Designing a Minibinder for the BlaR1 Peptidase

An arginine projected from a helical stretch of the target, offering a positive charge at its tip and a long hydrocarbon stem beneath, with a leucine beside it. The target was the BlaR1 peptidase M56 from Bacillota, and the binder was an 85-residue miniprotein. All structures here were predicted, and every statement about binding came from computed assessments of their interfaces, not from measurement.

Target sequence: MADRKNNFFHFGLWQLIYIVLQCTWGLLQSTLGFILFLIHFRCPHDRFHGSIRTKWSTLNGISLGLFIFTPNDKHSRLLRRYNGNQLRLTDQCERMSVHEYGHTYQSLILGPLYLFTVGITSLGWSRLNRYKQLRKEYGIPYSSLWTERWANNLGEKVLGRPSIRH

Starting binder sequence: QQKFDFDGGTAEIDKDDDRTAFKYTKDDGKSISLFISDDDEYAYYLENGEFVASSYSLNTPEQQALYEEAKAAYEEVKALLEAAQ

In silico complex, binder last:
Amino acid sequence: MADRKNNFFHFGLWQLIYIVLQCTWGLLQSTLGFILFLIHFRCPHDRFHGSIRTKWSTLNGISLGLFIFTPNDKHSRLLRRYNGNQLRLTDQCERMSVHEYGHTYQSLILGPLYLFTVGITSLGWSRLNRYKQLRKEYGIPYSSLWTERWANNLGEKVLGRPSIRH
Amino acid sequence: QQKFDFDGGTAEIDKDDDRTAFKYTKDDGKSISLFISDDDEYAYYLENGEFVASSYSLNTPEQQALYEEAKAAYEEVKALLEAAQ
């Protein structure tokens, strides 16, 4: 990473282009992401490869254009749910950030259609009782849905870092 | 999850069916962390909580050297842990 002295406004050219595209081509989802960012304004925030990351108190991840929302590995409630296993919580949070960043590339590709294709299908897959029951009964991981596999592949390819493959 | 004192710091290892997680924290608070899949499909390395390198992105000699150093440190700690059992 860049020197702390230079981190304040240091951007690579690609990150600037990424931000501009998320705020134009991805405007719809980025606006929703900004609203959610404001709702969780008191959570820790940082930059993640051009995106704005909010580290919140749940184990869920959401990607909305320029904004990603991932678990906070330092949150005591989440650490308690991991039985004090800081290593596992950190590993999960790091790989989830790669996954959510992959979704931001889906946003760049799909633009205004992101919410109606990836957003709706991913939300339905995770939340509907019918799909929750199928995953539980057959041991099917959340990541087997094609939109989630696509996000994993994009995140890993773009960042050169492991994502959540299951 | 196992913790023990090691060479002026604290080492932690946690192994499950899929992945091994390793962390070594020195007395001054500096740390390294290594996360490896059991099938060696991927591994990645953090210094002080910040990403440094992974098996997916060993494109420069510096990245390769850092990754190999992290793996070597992990293997040394793993061997000491096995010998203590």

That arginine was target Arg88. Around it lay the target's helical residues Leu87, Thr90, Asp91, Glu94 and Arg95, and Asn85 in a loop. A second patch comprised target Glu156 and the loop of Gly160, Arg161 and Pro162. The binder met both patches mainly with its beta strands. Each variant was compared with the parent sequence, meaning the best design up to that point. Mutations always refer to the binder.

The first variant combined Asp16Ser, Glu41Asp and Phe51Pro, and its predicted affinity was far lower. No reliable bound arrangement emerged. In the parent, Asp16 on strand 2 formed a salt bridge with target Arg88, Phe51 on strand 6 lay against target Arg161, and loop residue Glu41 had no lasting contact. Serine lacks the charge for that bridge, and proline removes both an aromatic ring and a backbone hydrogen-bond donor. Either could have mattered, but their effects were not separated.

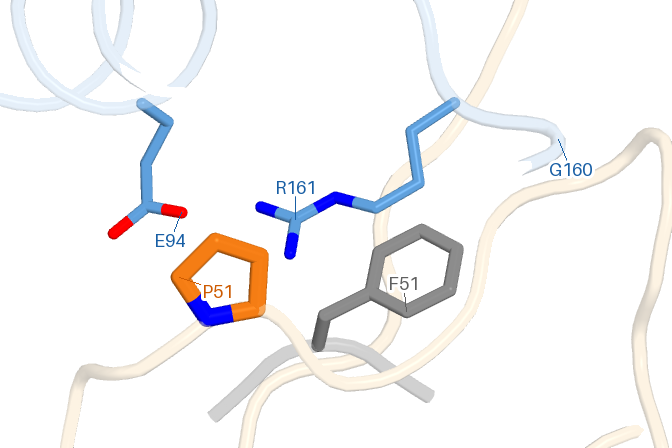
Phe51Pro overlaid on the parent's pose near target Glu94, Gly160 and Arg161, with the old side chain gray, the new one orange and target residues blue. Here and below, any dashes link polar atoms that lie close in one sampled model; some don't hold up in repeat predictions, and the text doesn't count them.

Tyr44Phe, on strand 5, was predicted to destabilize the complex severely. The tyrosine had donated a hydrogen bond to target Asp91 while resting against target Glu94, Arg95 and Pro162, whereas the variant could not be placed with confidence. Phenylalanine keeps the ring and lacks only the hydroxyl, which suggests that the bond to Asp91 was an important anchor.

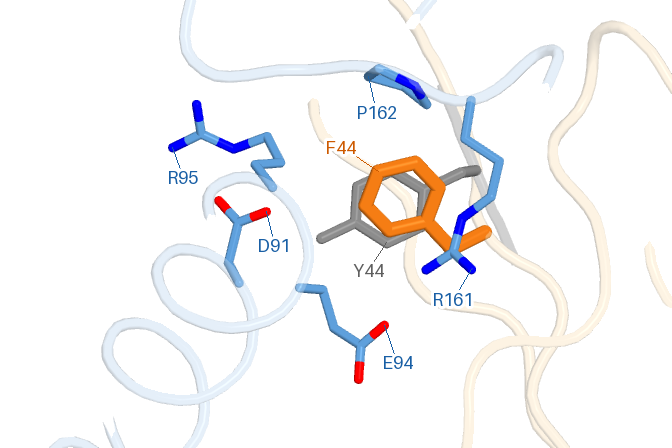
Tyr44Phe overlaid on the parent's pose, with target Asp91, Glu94, Arg95, Arg161 and Pro162.

With Asp14Glu, computed binding went down sharply, and the binder's position became uncertain. Asp14, on strand 2, had hydrogen-bonded to target Asn85 and engaged target Arg88 through both a salt bridge and a backbone hydrogen bond. Glutamate preserves the charge but carries it one carbon farther out, so this site probably required a short side chain.

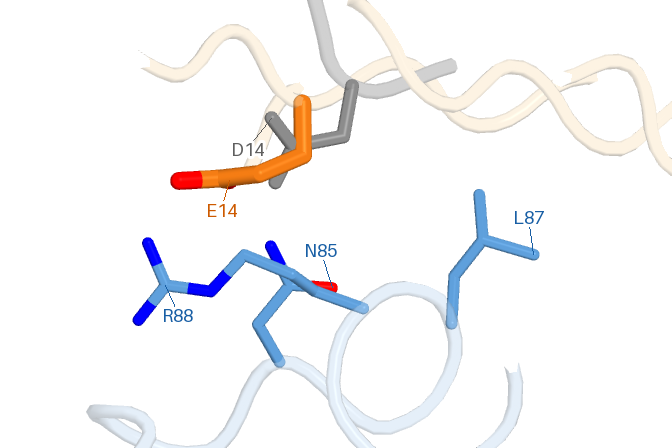
Asp14Glu with target Asn85, Leu87 and Arg88.

Ala73Leu gave a higher predicted affinity. Neither residue at this position in helix 1 made a persistent contact with the target, although binder Asp14 and Phe35 both gained contact with target Leu87. The larger side chain may have adjusted the binder's internal packing, an indirect effect that the contacts could not establish. Leu73 entered the parent sequence.

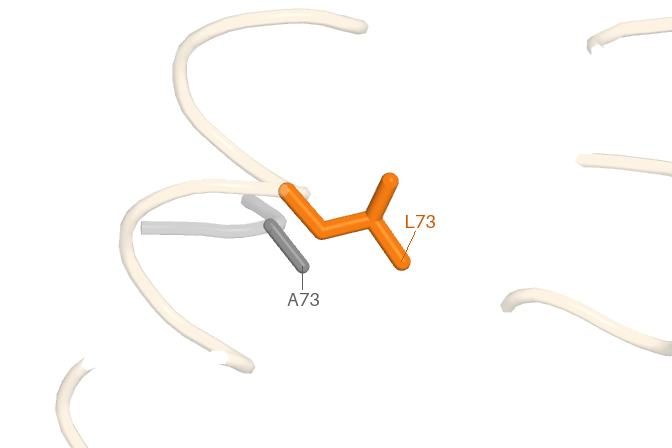
Ala73Leu, with no target residue near enough to be drawn.

Arg19Lys, on strand 3, lowered predicted affinity drastically and left no dependable model of the complex. The arginine had formed a salt bridge with target Asp91, while also sitting near the like charge of target Arg88. Lysine concentrates its charge in a small group, which may have been harder to accommodate beside that arginine, though the old contacts did not settle the cause.

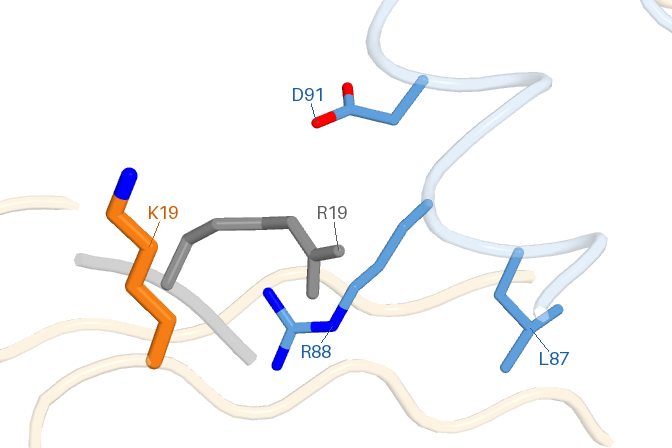
Arg19Lys with target Leu87, Arg88 and Asp91.

Together, Phe35Tyr, Tyr42Trp and Phe51Ile sent computed binding steeply down. In the parent, Phe35 on strand 4 covered target Leu87 and Asp91, Tyr42 on strand 5 touched target Pro162, and Phe51 met target Arg161. The variant added a hydroxyl to the first ring, enlarged the second and replaced the third with a branched aliphatic group. It had no trustworthy pose, and this result alone could not assign the loss to any one mutation.

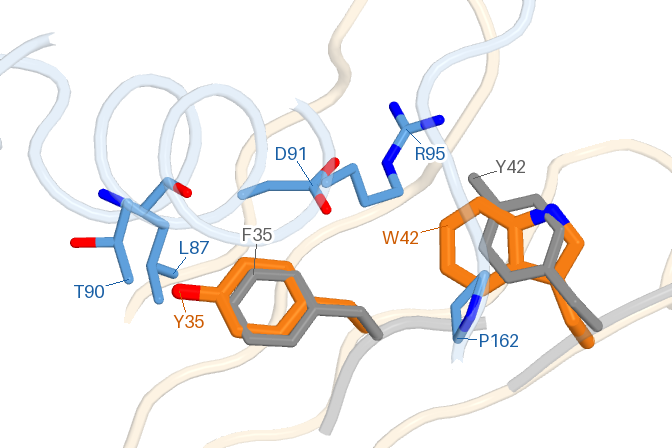
Phe35Tyr and Tyr42Trp overlaid on the parent's pose, with target Leu87, Thr90, Asp91, Arg95 and Pro162.

Tyr42Trp by itself was predicted to stabilize the complex. Tryptophan kept the contact with target Pro162 and also reached target Arg95. A broad indole ring suits both the ring of proline and the side chain of arginine, so the extra coverage plausibly explained the gain. The preceding loss therefore seemed to involve Phe35Tyr, Phe51Ile or their combination with the tryptophan. Trp42 was carried forward.

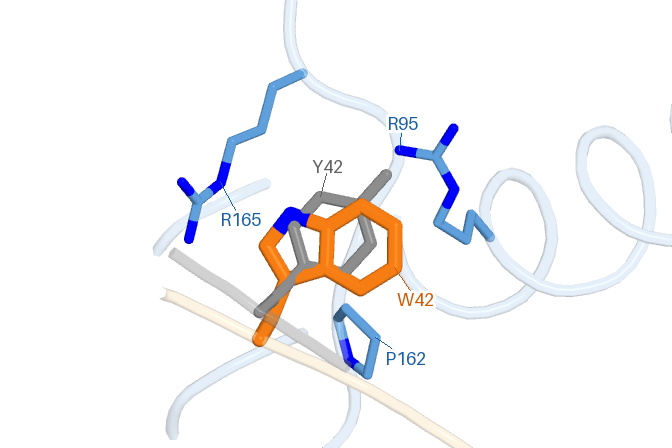
Tyr42Trp with target Arg95, Pro162 and Arg165.

For Ser33Met, on strand 4, predicted affinity was much lower. The serine had only grazed target Leu87, and the methionine variant yielded no convincing complex. A hydrophobic side chain would ordinarily suit a neighboring leucine, so the contacts offered no clear explanation.

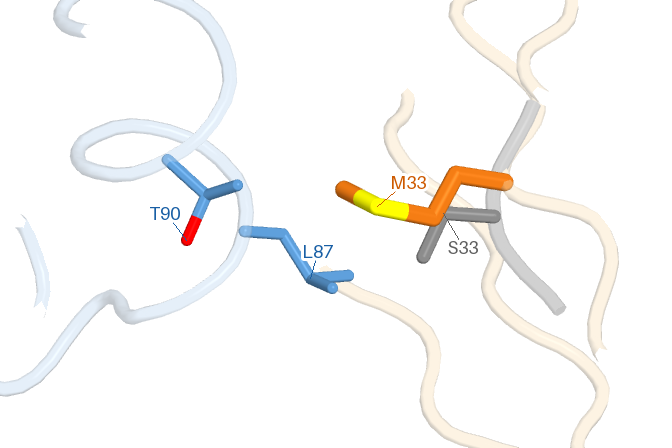
Ser33Met with target Leu87 and Thr90.

The combination of Glu12Lys, Glu41Phe and Phe51Tyr was predicted to be strongly destabilizing, and its placement was unresolved. Glu12, on strand 2, had brushed target Leu87, Glu41 had stayed clear of the target, and Phe51 had rested on target Arg161. Removing acidic residues and adding a lysine could have been unfavorable near this arginine-rich surface, but the new hydroxyl at position 51 was another possible cause.

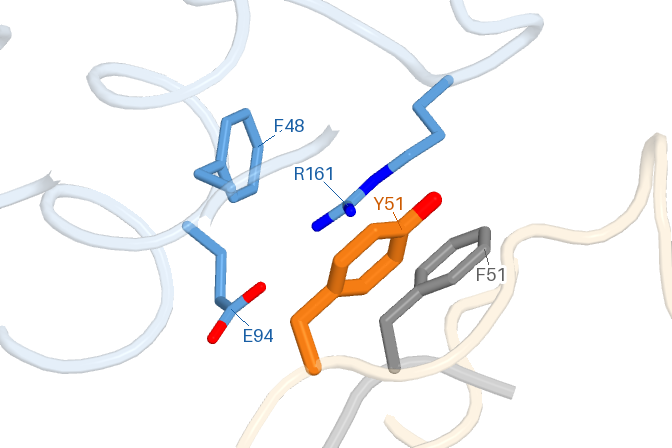
Phe51Tyr overlaid on the parent's pose, with target Phe48, Glu94 and Arg161.

Computed binding fell a long way with Asp14Asn, Phe51Asp and Asn59Trp, and no well-defined pose remained. Asp14 had contacted target Asn85, Leu87 and Arg88, while loop residue Asn59 had no regular partner on the target. Aspartate at position 51 might in principle pair with target Arg161, but it gave up the flat surface that phenylalanine had laid against that residue. The individual contributions could not be read from this variant.

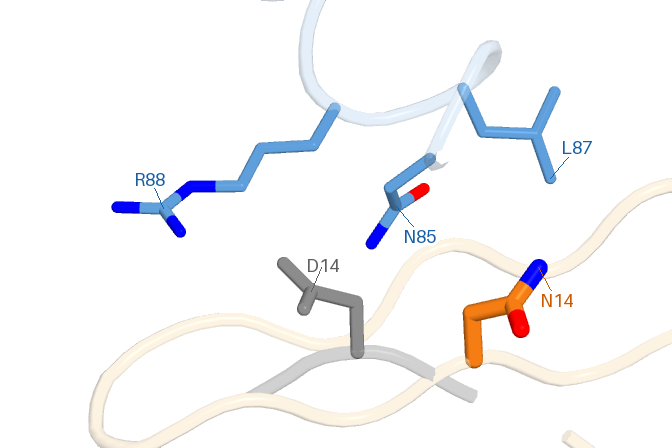
Asp14Asn with target Asn85, Leu87 and Arg88.

Asp39Tyr produced a large drop in predicted affinity. This loop aspartate had made no consistent contact with the target, yet the variant could not be positioned reliably. The aspartate may have supported the loop's shape or the binder's overall negative charge, but no lost contact accounted for the result.

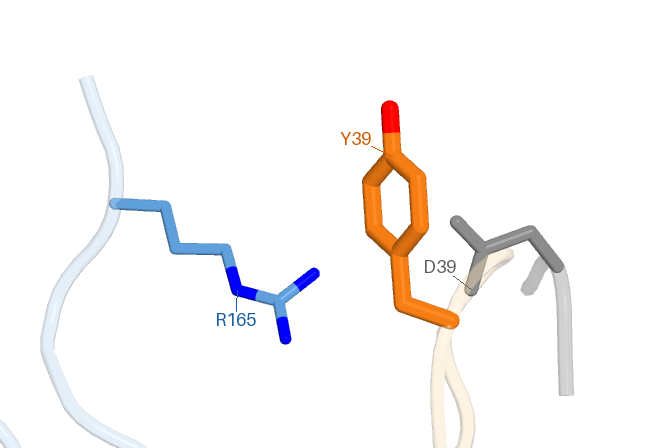
Asp39Tyr overlaid on the parent's pose, near target Arg165.

Leu46Tyr, on strand 5, was predicted to destabilize the complex greatly. The leucine had nestled against target Glu94, and with tyrosine the binding geometry was left in doubt. A longer, rigid ring may not have fitted the space that the leucine occupied.

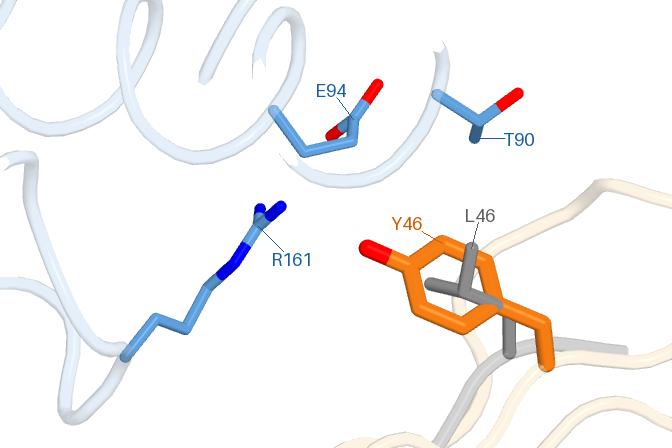
Leu46Tyr with target Thr90, Glu94 and Arg161.

Arg19Leu left computed binding essentially unchanged. It removed the salt bridge to target Asp91, but also the like-charge encounters with target Arg88 and Arg95, and the leucine lay against Arg88 and Asp91. Binder Asp18 gained a salt bridge to Arg88, while binder Asp14 lost its own, along with its contact with target Leu87. These gains and losses appeared to cancel. Since a neutral residue was tolerated, a lost salt bridge alone could not explain the earlier lysine result. The parent sequence kept Arg19.

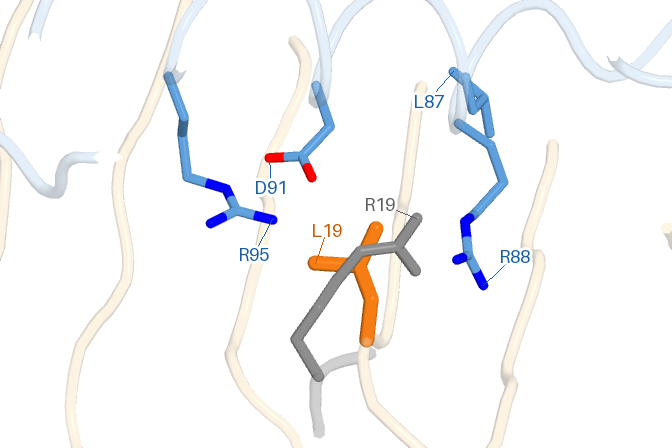
Arg19Leu with target Leu87, Arg88, Asp91 and Arg95.

Predicted affinity was far lower for Ala21Asn, on strand 3. Alanine's methyl group had sat against target Leu87, and the variant gave no credible bound structure. A larger, polar amide was probably a poor match for this close hydrophobic contact.

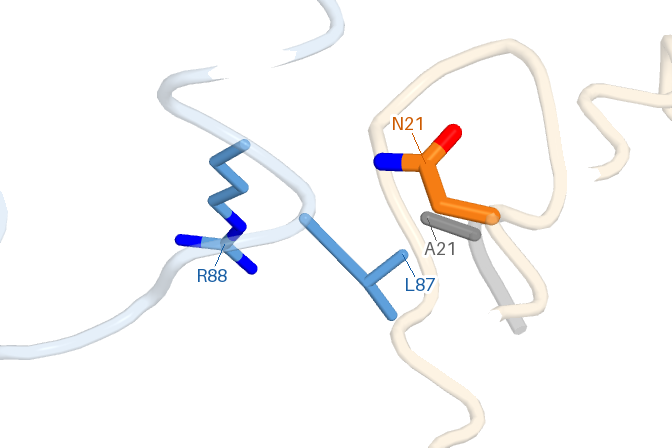
Ala21Asn with target Leu87 and Arg88.

Asp14Asn alone made no appreciable difference to predicted affinity. Asparagine kept the hydrogen bond to target Asn85 but gave up the contact with Leu87 and the salt bridge to Arg88. Binder Asp16 exchanged its own bridge for plain contact with Arg88 and a hydrogen bond to Asn85, and binder Glu12 settled against Leu87. Set beside the glutamate result, this suggested that length mattered more than charge at position 14. It also pointed to Phe51Asp, Asn59Trp or a joint effect in the earlier triple mutant. The parent retained Asp14.

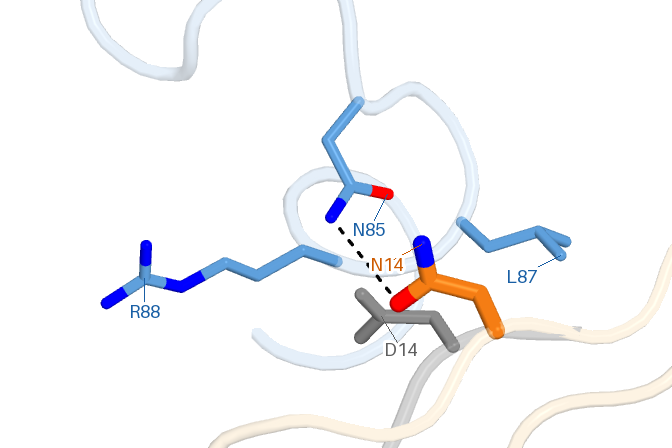
Asp14Asn with target Asn85, Leu87 and Arg88.

When Arg19Leu, Ser33Met and Tyr45Val were combined, computed binding went up. Leu19 again lay against target Arg88 and Asp91, and binder Asp18 again took up a salt bridge to Arg88 as Asp14 released one. Met33 lightly touched target Leu87 and Thr90, while position 45, on strand 5, faced no steady target partner before or after. On their own, Arg19Leu had been neutral and Ser33Met strongly unfavorable, and Tyr45Val was never isolated. The gain could be credited only to the set, and all three were kept.

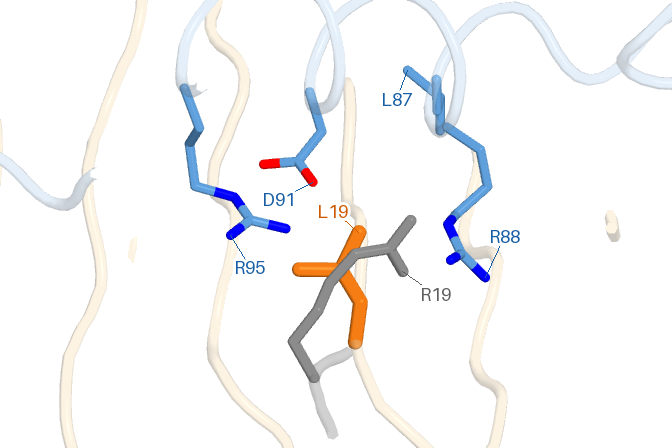
Arg19Leu with target Leu87, Arg88, Asp91 and Arg95.

This variant was the best design overall, carrying Arg19Leu, Ser33Met, Tyr42Trp, Tyr45Val and Ala73Leu. Its interface was modelled with confidence, and its predicted affinity was far higher than that of the starting binder.

Final binder sequence: QQKFDFDGGTAEIDKDDDLTAFKYTKDDGKSIMLFISDDDEWAYVLENGEFVASSYSLNTPEQQALYEEAKALYEEVKALLEAAQ

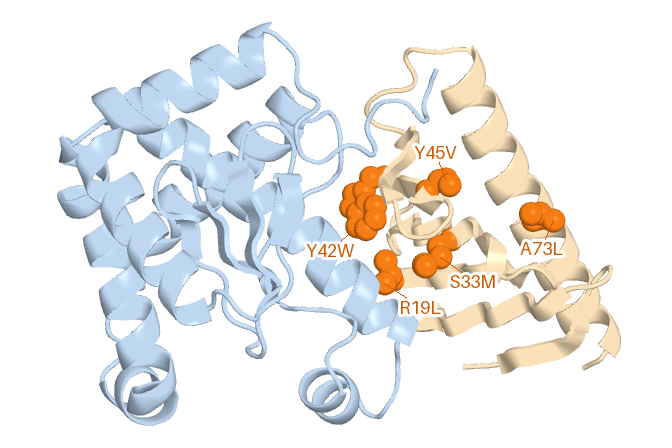
The whole final complex, with the target pale blue, the binder pale orange and the side chains that differ from the start shown as orange spheres.

The predictions favored a binder with an aromatic center and a polar edge. At the center were Tyr44, with its hydroxyl directed at target Asp91, and tryptophan at position 42, spanning target Arg95 and Pro162. Target Leu87 was met by a small Ala21 and by Phe35, and target Glu94 by a compact Leu46. At the edge, the models favored a short hydrogen-bonding residue at position 14 for target Asn85, with Asp16 and Asp18 beside target Arg88 and leucine at position 19. Phe51, Ser54 and Tyr56 covered the target loop from Gly160 to Pro162. Every variant that changed Phe51 fared much worse, though always alongside other mutations.

The predictions disfavored removing the Tyr44 hydroxyl, lengthening Asp14, and placing lysine at position 19, asparagine at 21, or tyrosine at 39 or 46. Methionine at position 33 was favored only together with Leu19 and Val45, so it was best treated as part of that combination.